# Editing a minibinder for the groove of 14-3-3 protein gamma

The binder covers a long, helix-lined groove on 14-3-3 protein gamma, where charged patches lie beside hydrophobic ones. All structures and binding changes described here are computed by a model, not measured.

Target sequence: MVDREQLVQKARLAEQAERYDDMAAAMKNVTELNEPLSNEERNLLSVAYKNVVGARRSSWRVISSIEQKTSADGNEKKIEMVRAYREKIEKELEAVCQDVLSLLDNYLIKNCSETQIESKVFYLKMKGDYYRYLAEVATGEKRATVVESSEKAYSEAHEISKEHMQPTHPIRLGLALNYSVFYYEIQNAPEQACHLAKTAFDDAIAELDTLNEDSYKDSTLIMQLLRDNLTLWTSDQQDDDGGEGNN

Starting binder, 71 residues: MSLNERLFRLFREIQRLLRELREAQRAGDRRRANRVRRELRRVYREFHWHLDQLFTWQQFLEFIRYLRRHQ

Predicted starting complex, target first:
Amino acid sequence: MVDREQLVQKARLAEQAERYDDMAAAMKNVTELNEPLSNEERNLLSVAYKNVVGARRSSWRVISSIEQKTSADGNEKKIEMVRAYREKIEKELEAVCQDVLSLLDNYLIKNCSETQIESKVFYLKMKGDYYRYLAEVATGEKRATVVESSEKAYSEAHEISKEHMQPTHPIRLGLALNYSVFYYEIQNAPEQACHLAKTAFDDAIAELDTLNEDSYKDSTLIMQLLRDNLTLWTSDQQDDDGGEGNN
Amino acid sequence: MSLNERLFRLFREIQRLLRELREAQRAGDRRRANRVRRELRRVYREFHWHLDQLFTWQQFLEFIRYLRRHQ
Repeated sequence: MVDREQLVQKARLAEQAERYDDMAAAMKNVTELNEPLSNEERNLLSVAYKNVVGARRSSWRVISSIEQKTSADGNEKKIEMVRAYREKIEKELEAVCQDVLSLLDNYLIKNCSETQIESKVFYLKMKGDYYRYLAEVATGEKRATVVESSEKAYSEAHEISKEHMQPTHPIRLGLALNYSVFYYEIQNAPEQACHLAKTAFDDAIAELDTLNEDSYKDSTLIMQLLRDNLTLWTSDQQDDDGGEGNN
Repeated sequence: MSLNERLFRLFREIQRLLRELREAQRAGDRRRANRVRRELRRVYREFHWHLDQLFTWQQFLEFIRYLRRHQ
């Protein structure tokens, strides 16, 4: 029988040592004990897996860039080597994402009570994020499936945040930011992205006077990020009529 | 360079490019506006990719507060 406190201490040591694979393994074991995680334990789990997946995402971007450059070279042996290495990284990335998604579905989201609103929104956003990471490397029908799963998780988080949090709440605004970027970058759906970002911004503006001074500054910076995205995205939409005659 | 420093540098570049975009649009300079939009898309993608590396709500708020201190 493995002692829960020893596993958590192992995760803390692994973080200090920057051994994120060990950290993730320890926190996976804690989660699988099927008892609610404390705030610290949730943070340890999230930090561990984001670092593990982040390293693979970074490596994938590097190798994909090299693959794009070498595809025109005609050096068939190098092209095949680069492709095989990208596929190896993709398999590692997929395995990490599946670990996280399984923990979310079988333990973390399942065990949230109806009063743990911030935890539930956090886990549902995390589910959206990890499906989005799968979508970044997937193609064809596989991509369509994981994109749909990502959108469903973000949508559920969004609905819960709208029902239980004020429009100026930094968590609600931060979720709206990520969800709108998902529409724009992953779904290539600029109208939906703009609508989501504009709605979140406008709703927050309408209730801005309800904030205290400390929350006010955090919320307005997130709102600025939403507005900046809107500015770029709406300028792209309004060039349609003028683009035919220009190169 | 720390994650917050990298995010802040990208945020500053976005602000600069947004100002340049408004100036090009005001001047009717469509070629410059299109060039700036392409650069903005590139910088925005990089910014959001690094923003995804903030793991917890607390880390996101710490970045927001970092922006506030360094503006």

## R68M

Q: How does R68M fare against the starting design?

A: It is predicted to fare worse. In binder helix 3, R68 forms a salt bridge with target D218 and rests against K217 and L221. Methionine cannot pair with a charge, a possible cause, though this candidate cannot be placed reliably.

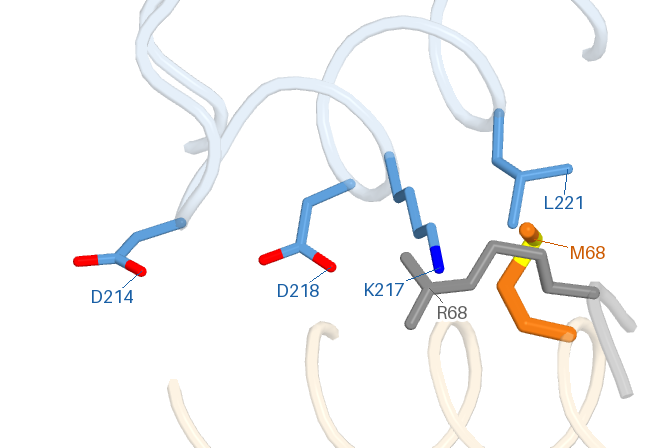
R68M near target D214, K217, D218 and L221, with the old side chain gray, the new one orange and target residues blue. Dashes in these pictures mark polar contacts in a single prediction; the text counts only contacts that most of the models share.

## N34R

Q: How does N34R alter the interaction?

A: The predicted interaction is about as strong, so the edit is not kept. N34, in helix 2, has no stable partner. Arginine pairs with target D241 and touches E244, and binder R30 also reaches D241, all without evident benefit.

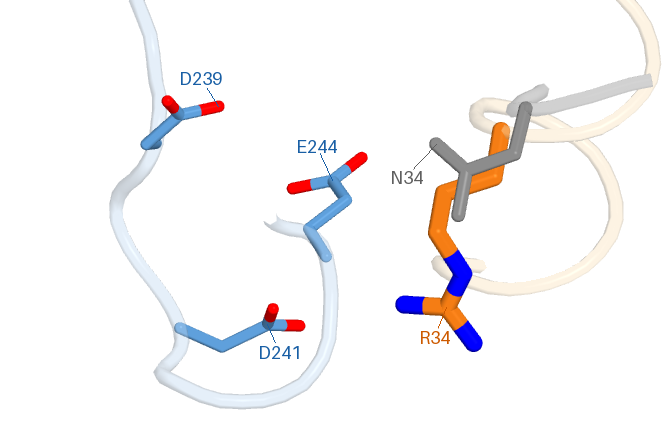
N34R beside target D239, D241 and E244.

## W49R

Q: Is W49R likely to gain or lose affinity?

A: It is expected to lose affinity. W49, in helix 2, lies against target R57, S58 and R61. Those arginines plausibly repel another positive charge, but there is no dependable structure to check.

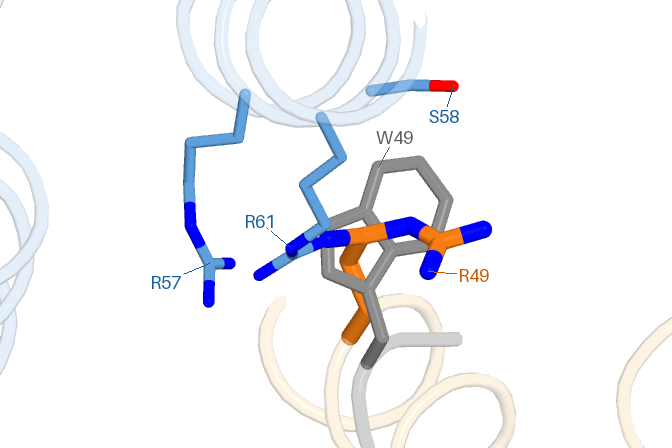
W49R with target R57, S58 and R61.

## F11I

Q: Is F11I an upgrade, a downgrade or a lateral move?

A: A predicted downgrade. F11, in helix 1, meets target L225. The shorter, branched isoleucine may reach that leucine poorly, although its placement is uncertain.

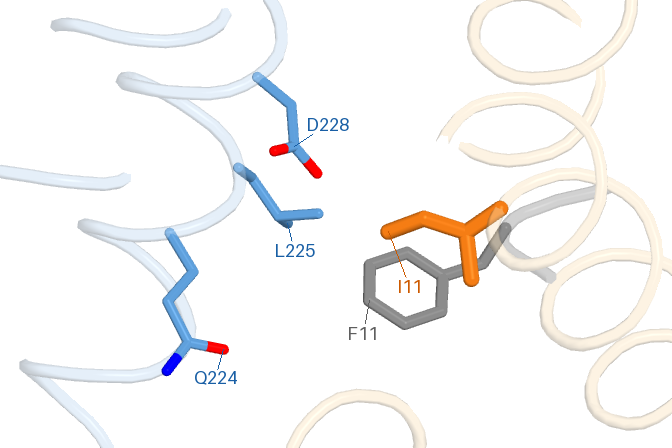
F11I near target Q224, L225 and D228.

## W57F

Q: Does W57F make a better, worse or equivalent binder?

A: A worse one, as modelled. W57, in helix 3, sits against target I171 and G174. A smaller ring may underfill this site, but how the candidate docks is unresolved.

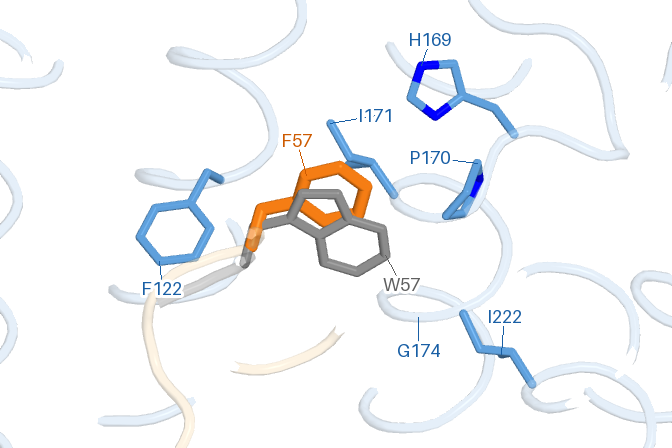
W57F among target F122, P170, I171, G174 and I222.

## Q58E

Q: Say we introduce Q58E: gain, loss or no real change?

A: A large predicted gain, and the edit is carried forward. Glutamine and glutamate alike hydrogen-bond from helix 3 to target N43, while binder W57 loses touch with target G174. The added negative charge may suit the surroundings, but the contacts do not explain the gain.

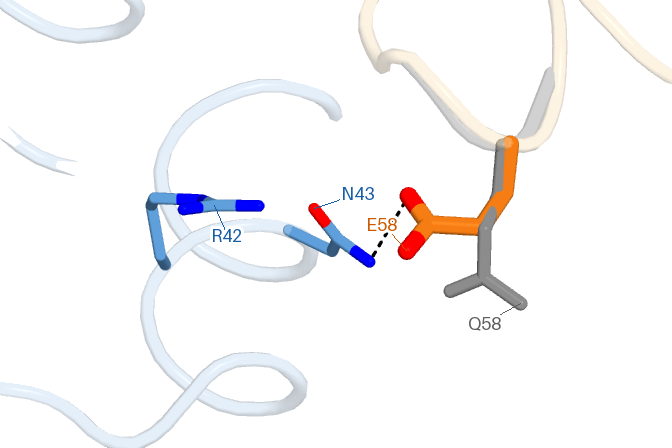
Q58E beside target R42 and N43.

## R68M with E58 present

Q: How does R68M fare against the best design so far, which now carries E58?

A: Far worse, by prediction. The arginine that pairs with target D218 and lies along K217 and L221 is removed, and again no trustworthy placement emerges. E58 does not appear to compensate.

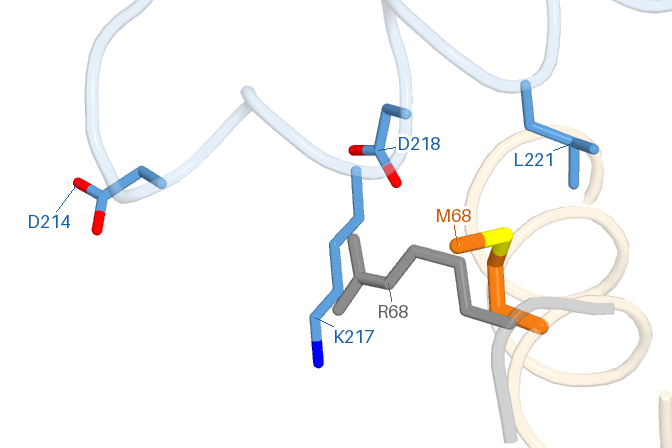
R68M with target D214, K217, D218 and L221.

## Q59K

Q: What does Q59K do to the interaction?

A: The computed interaction is greatly diminished. Q59, in helix 3, only grazes target V47, and lysine finds no lasting partner. Binder D52, W57 and F60 even gain contacts, so the loss has no clear structural explanation.

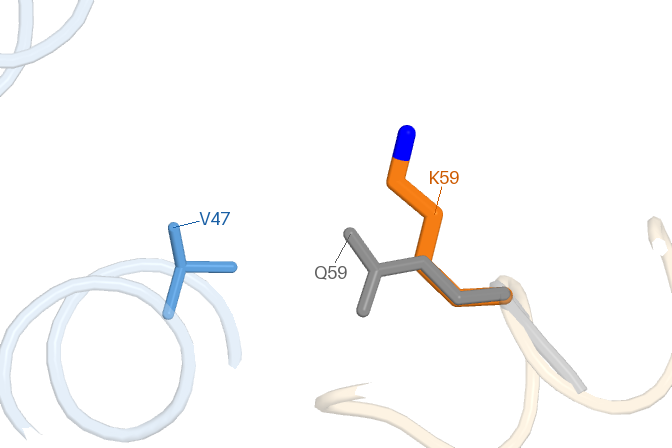
Q59K near target V47.

## Y44M

Q: Should Y44M be expected to gain or lose affinity?

A: It is expected to gain a great deal, and is kept. In helix 2, Y44 presses on target N229, L232 and W233, hydrogen-bonding to the last. Methionine gives up W233 and settles against D228, N229 and L232. Its flexible chain may fit this surface better than a rigid ring.

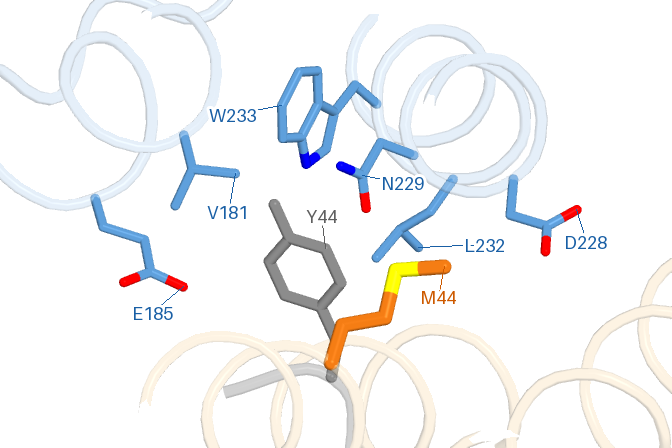
Y44M among target D228, N229, L232 and W233.

## W49F

Q: Would W49F count as a step up, down or sideways?

A: A large step down in predicted binding. Phenylalanine still meets target R57, S58 and R61, but hydrogen bonds from binder D52 to target Y133 and binder E58 to target N43 disappear. Tryptophan's broader ring may help seat the wider interface.

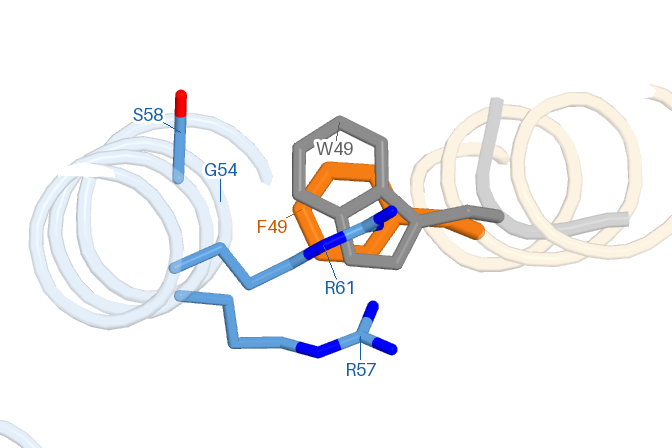
W49F against target G54, R57, S58 and R61.

## D52L

Q: Is the D52L candidate a better, worse or equivalent binder?

A: It is predicted to be worse. D52, in helix 2, forms salt bridges with target R57 and R132 and hydrogen-bonds to Y133. Leucine instead touches target R132, N178 and V181, and the binder's adjoining loop changes partners. Losing the charge pairing probably outweighs any relief from repulsion by target D129.

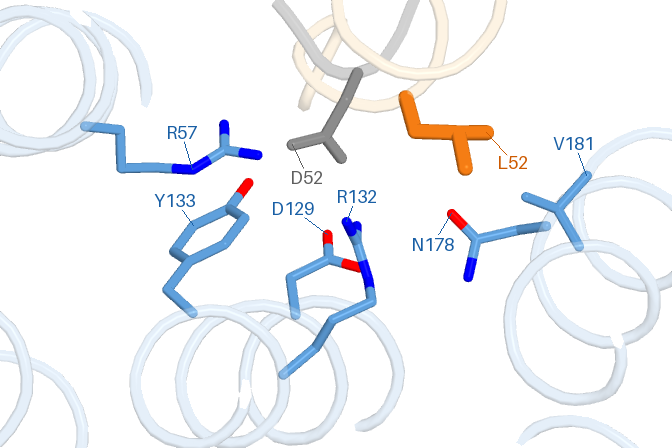
D52L among target R57, D129, R132, Y133, N178 and V181.

## W57Y

Q: Suppose we make W57Y: does binding rise, fall or hold?

A: Predicted binding falls sharply. Tyrosine retains tryptophan's contacts with target F122 and I171 but loses K125. Binder D52 and E58 also lose their hydrogen bonds to target Y133 and N43, respectively. Together with W57F, this suggests the site needs the larger ring system.

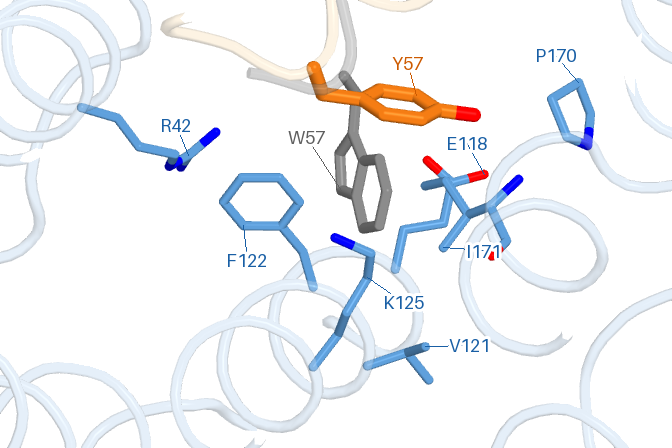
W57Y near target V121, F122, K125 and I171.

## I64D

Q: How does I64D compare with the best design so far?

A: It fares far worse in the model. I64, in helix 3, nestles against target D218, L221 and I222. Aspartate keeps only L221, the binder shifts, and its W57 leaves target F122 and K125. Burying a negative charge among hydrophobic residues, beside another aspartate, is probably costly.

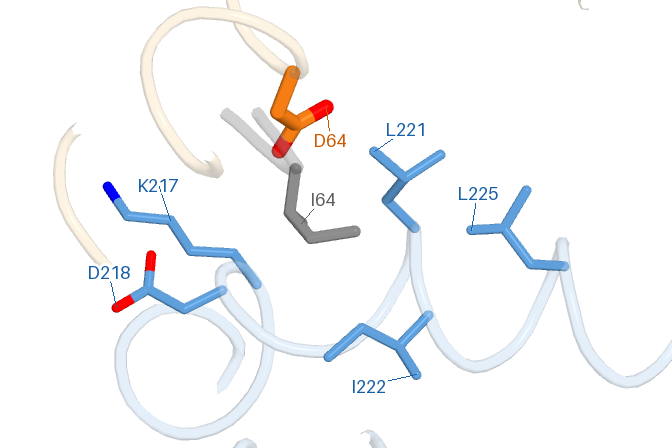
I64D with target D218, L221, I222 and L225.

## F55A

Q: How does F55A affect the interaction?

A: The predicted interaction is enhanced, and the edit is carried forward. This loop position keeps its backbone hydrogen bond to target S46 and its contacts with V47 and K50, while trading packing against N51 for S46. New hydrogen bonds link binder D52 with target K50 and binder E58 with target N39. A small side chain may let its neighbours settle closer.

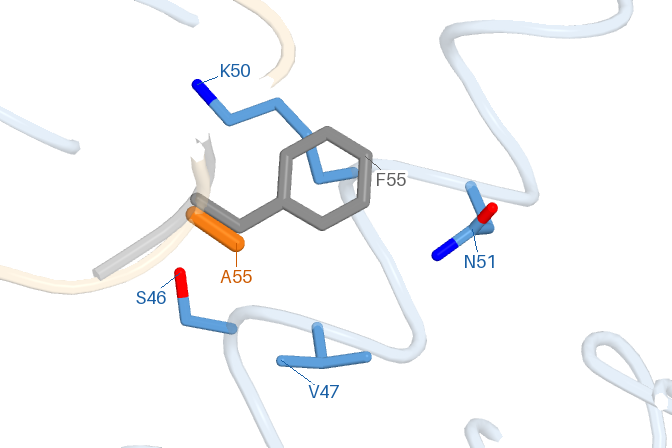
F55A beside target S46, V47, K50 and N51.

## R68Q

Q: Is affinity likely to rise or fall with R68Q?

A: Neither: predicted affinity roughly holds, and R68 stays. Glutamine gives up salt bridges with target D214 and D218 but hydrogen-bonds to D218 and the backbone of K217, whose charge it does not repel. Set beside R68M, this suggests polar bonding matters more here than charge.

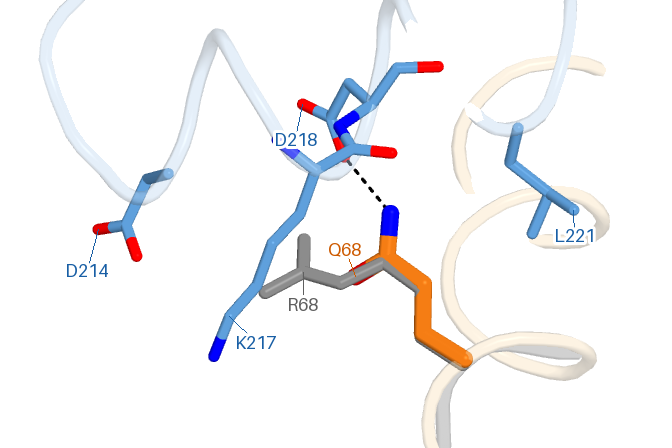
R68Q near target D214, K217, D218 and L221.

## I14M

Q: Should I14M be considered an upgrade, a downgrade or neither?

A: Essentially a lateral move in predicted binding, so I14 remains. In helix 1, isoleucine just brushes target D228, and methionine makes no persistent contact. Binder H48 loses a hydrogen bond to target E185 at little apparent cost.

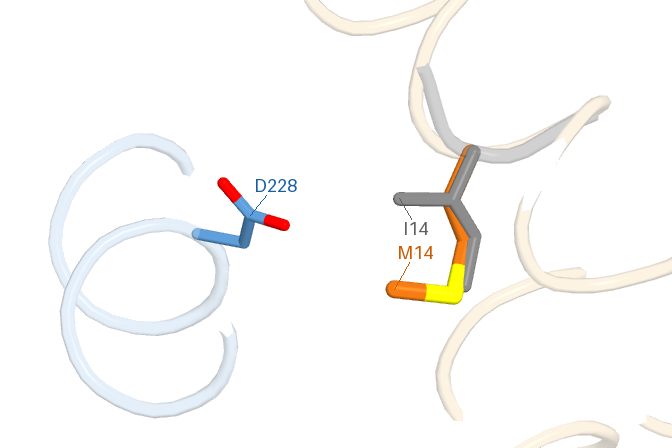
I14M beside target D228.

## What this target wants from a binder

The best design overall combines Y44M, F55A and Q58E. Its interface is confidently modelled, and it is predicted to bind far better than the start.

Final sequence: MSLNERLFRLFREIQRLLRELREAQRAGDRRRANRVRRELRRVMREFHWHLDQLATWEQFLEFIRYLRRHQ

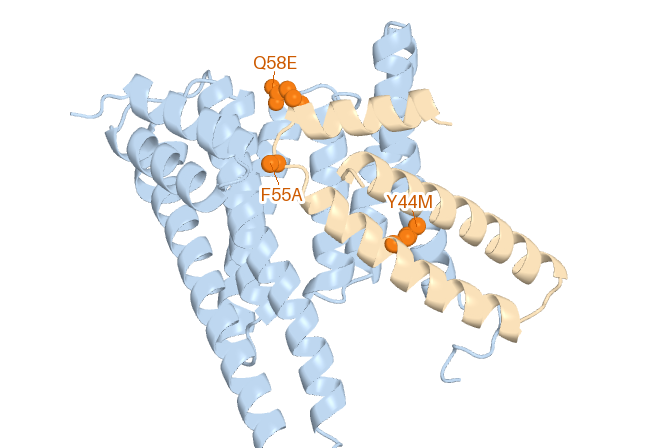
The final complex, with the target pale blue, the binder pale orange and the edited side chains M44, A55 and E58 as orange spheres.

The predictions favor tryptophan at binder position 49, against target R57 and R61, and at binder position 57, against target F122, K125 and I171. They also favor hydrophobic binder residues along the target stretch from L221 to L232: aromatic F11, flexible M44 and branched I64. In the binder's loop, small A55 is preferred to phenylalanine.

Among polar positions, the predictions favor acidic binder D52 facing target K50, R57 and R132, and acidic binder E58 beside target N39 and N43. Binder position 68 accepts arginine or glutamine, either of which bonds to target D218.

The binder edits to avoid, on these predictions, are smaller rings at 49 or 57, positive charge at 49 or 59, aspartate at 64, isoleucine at 11, and hydrophobic replacements at 52 or 68.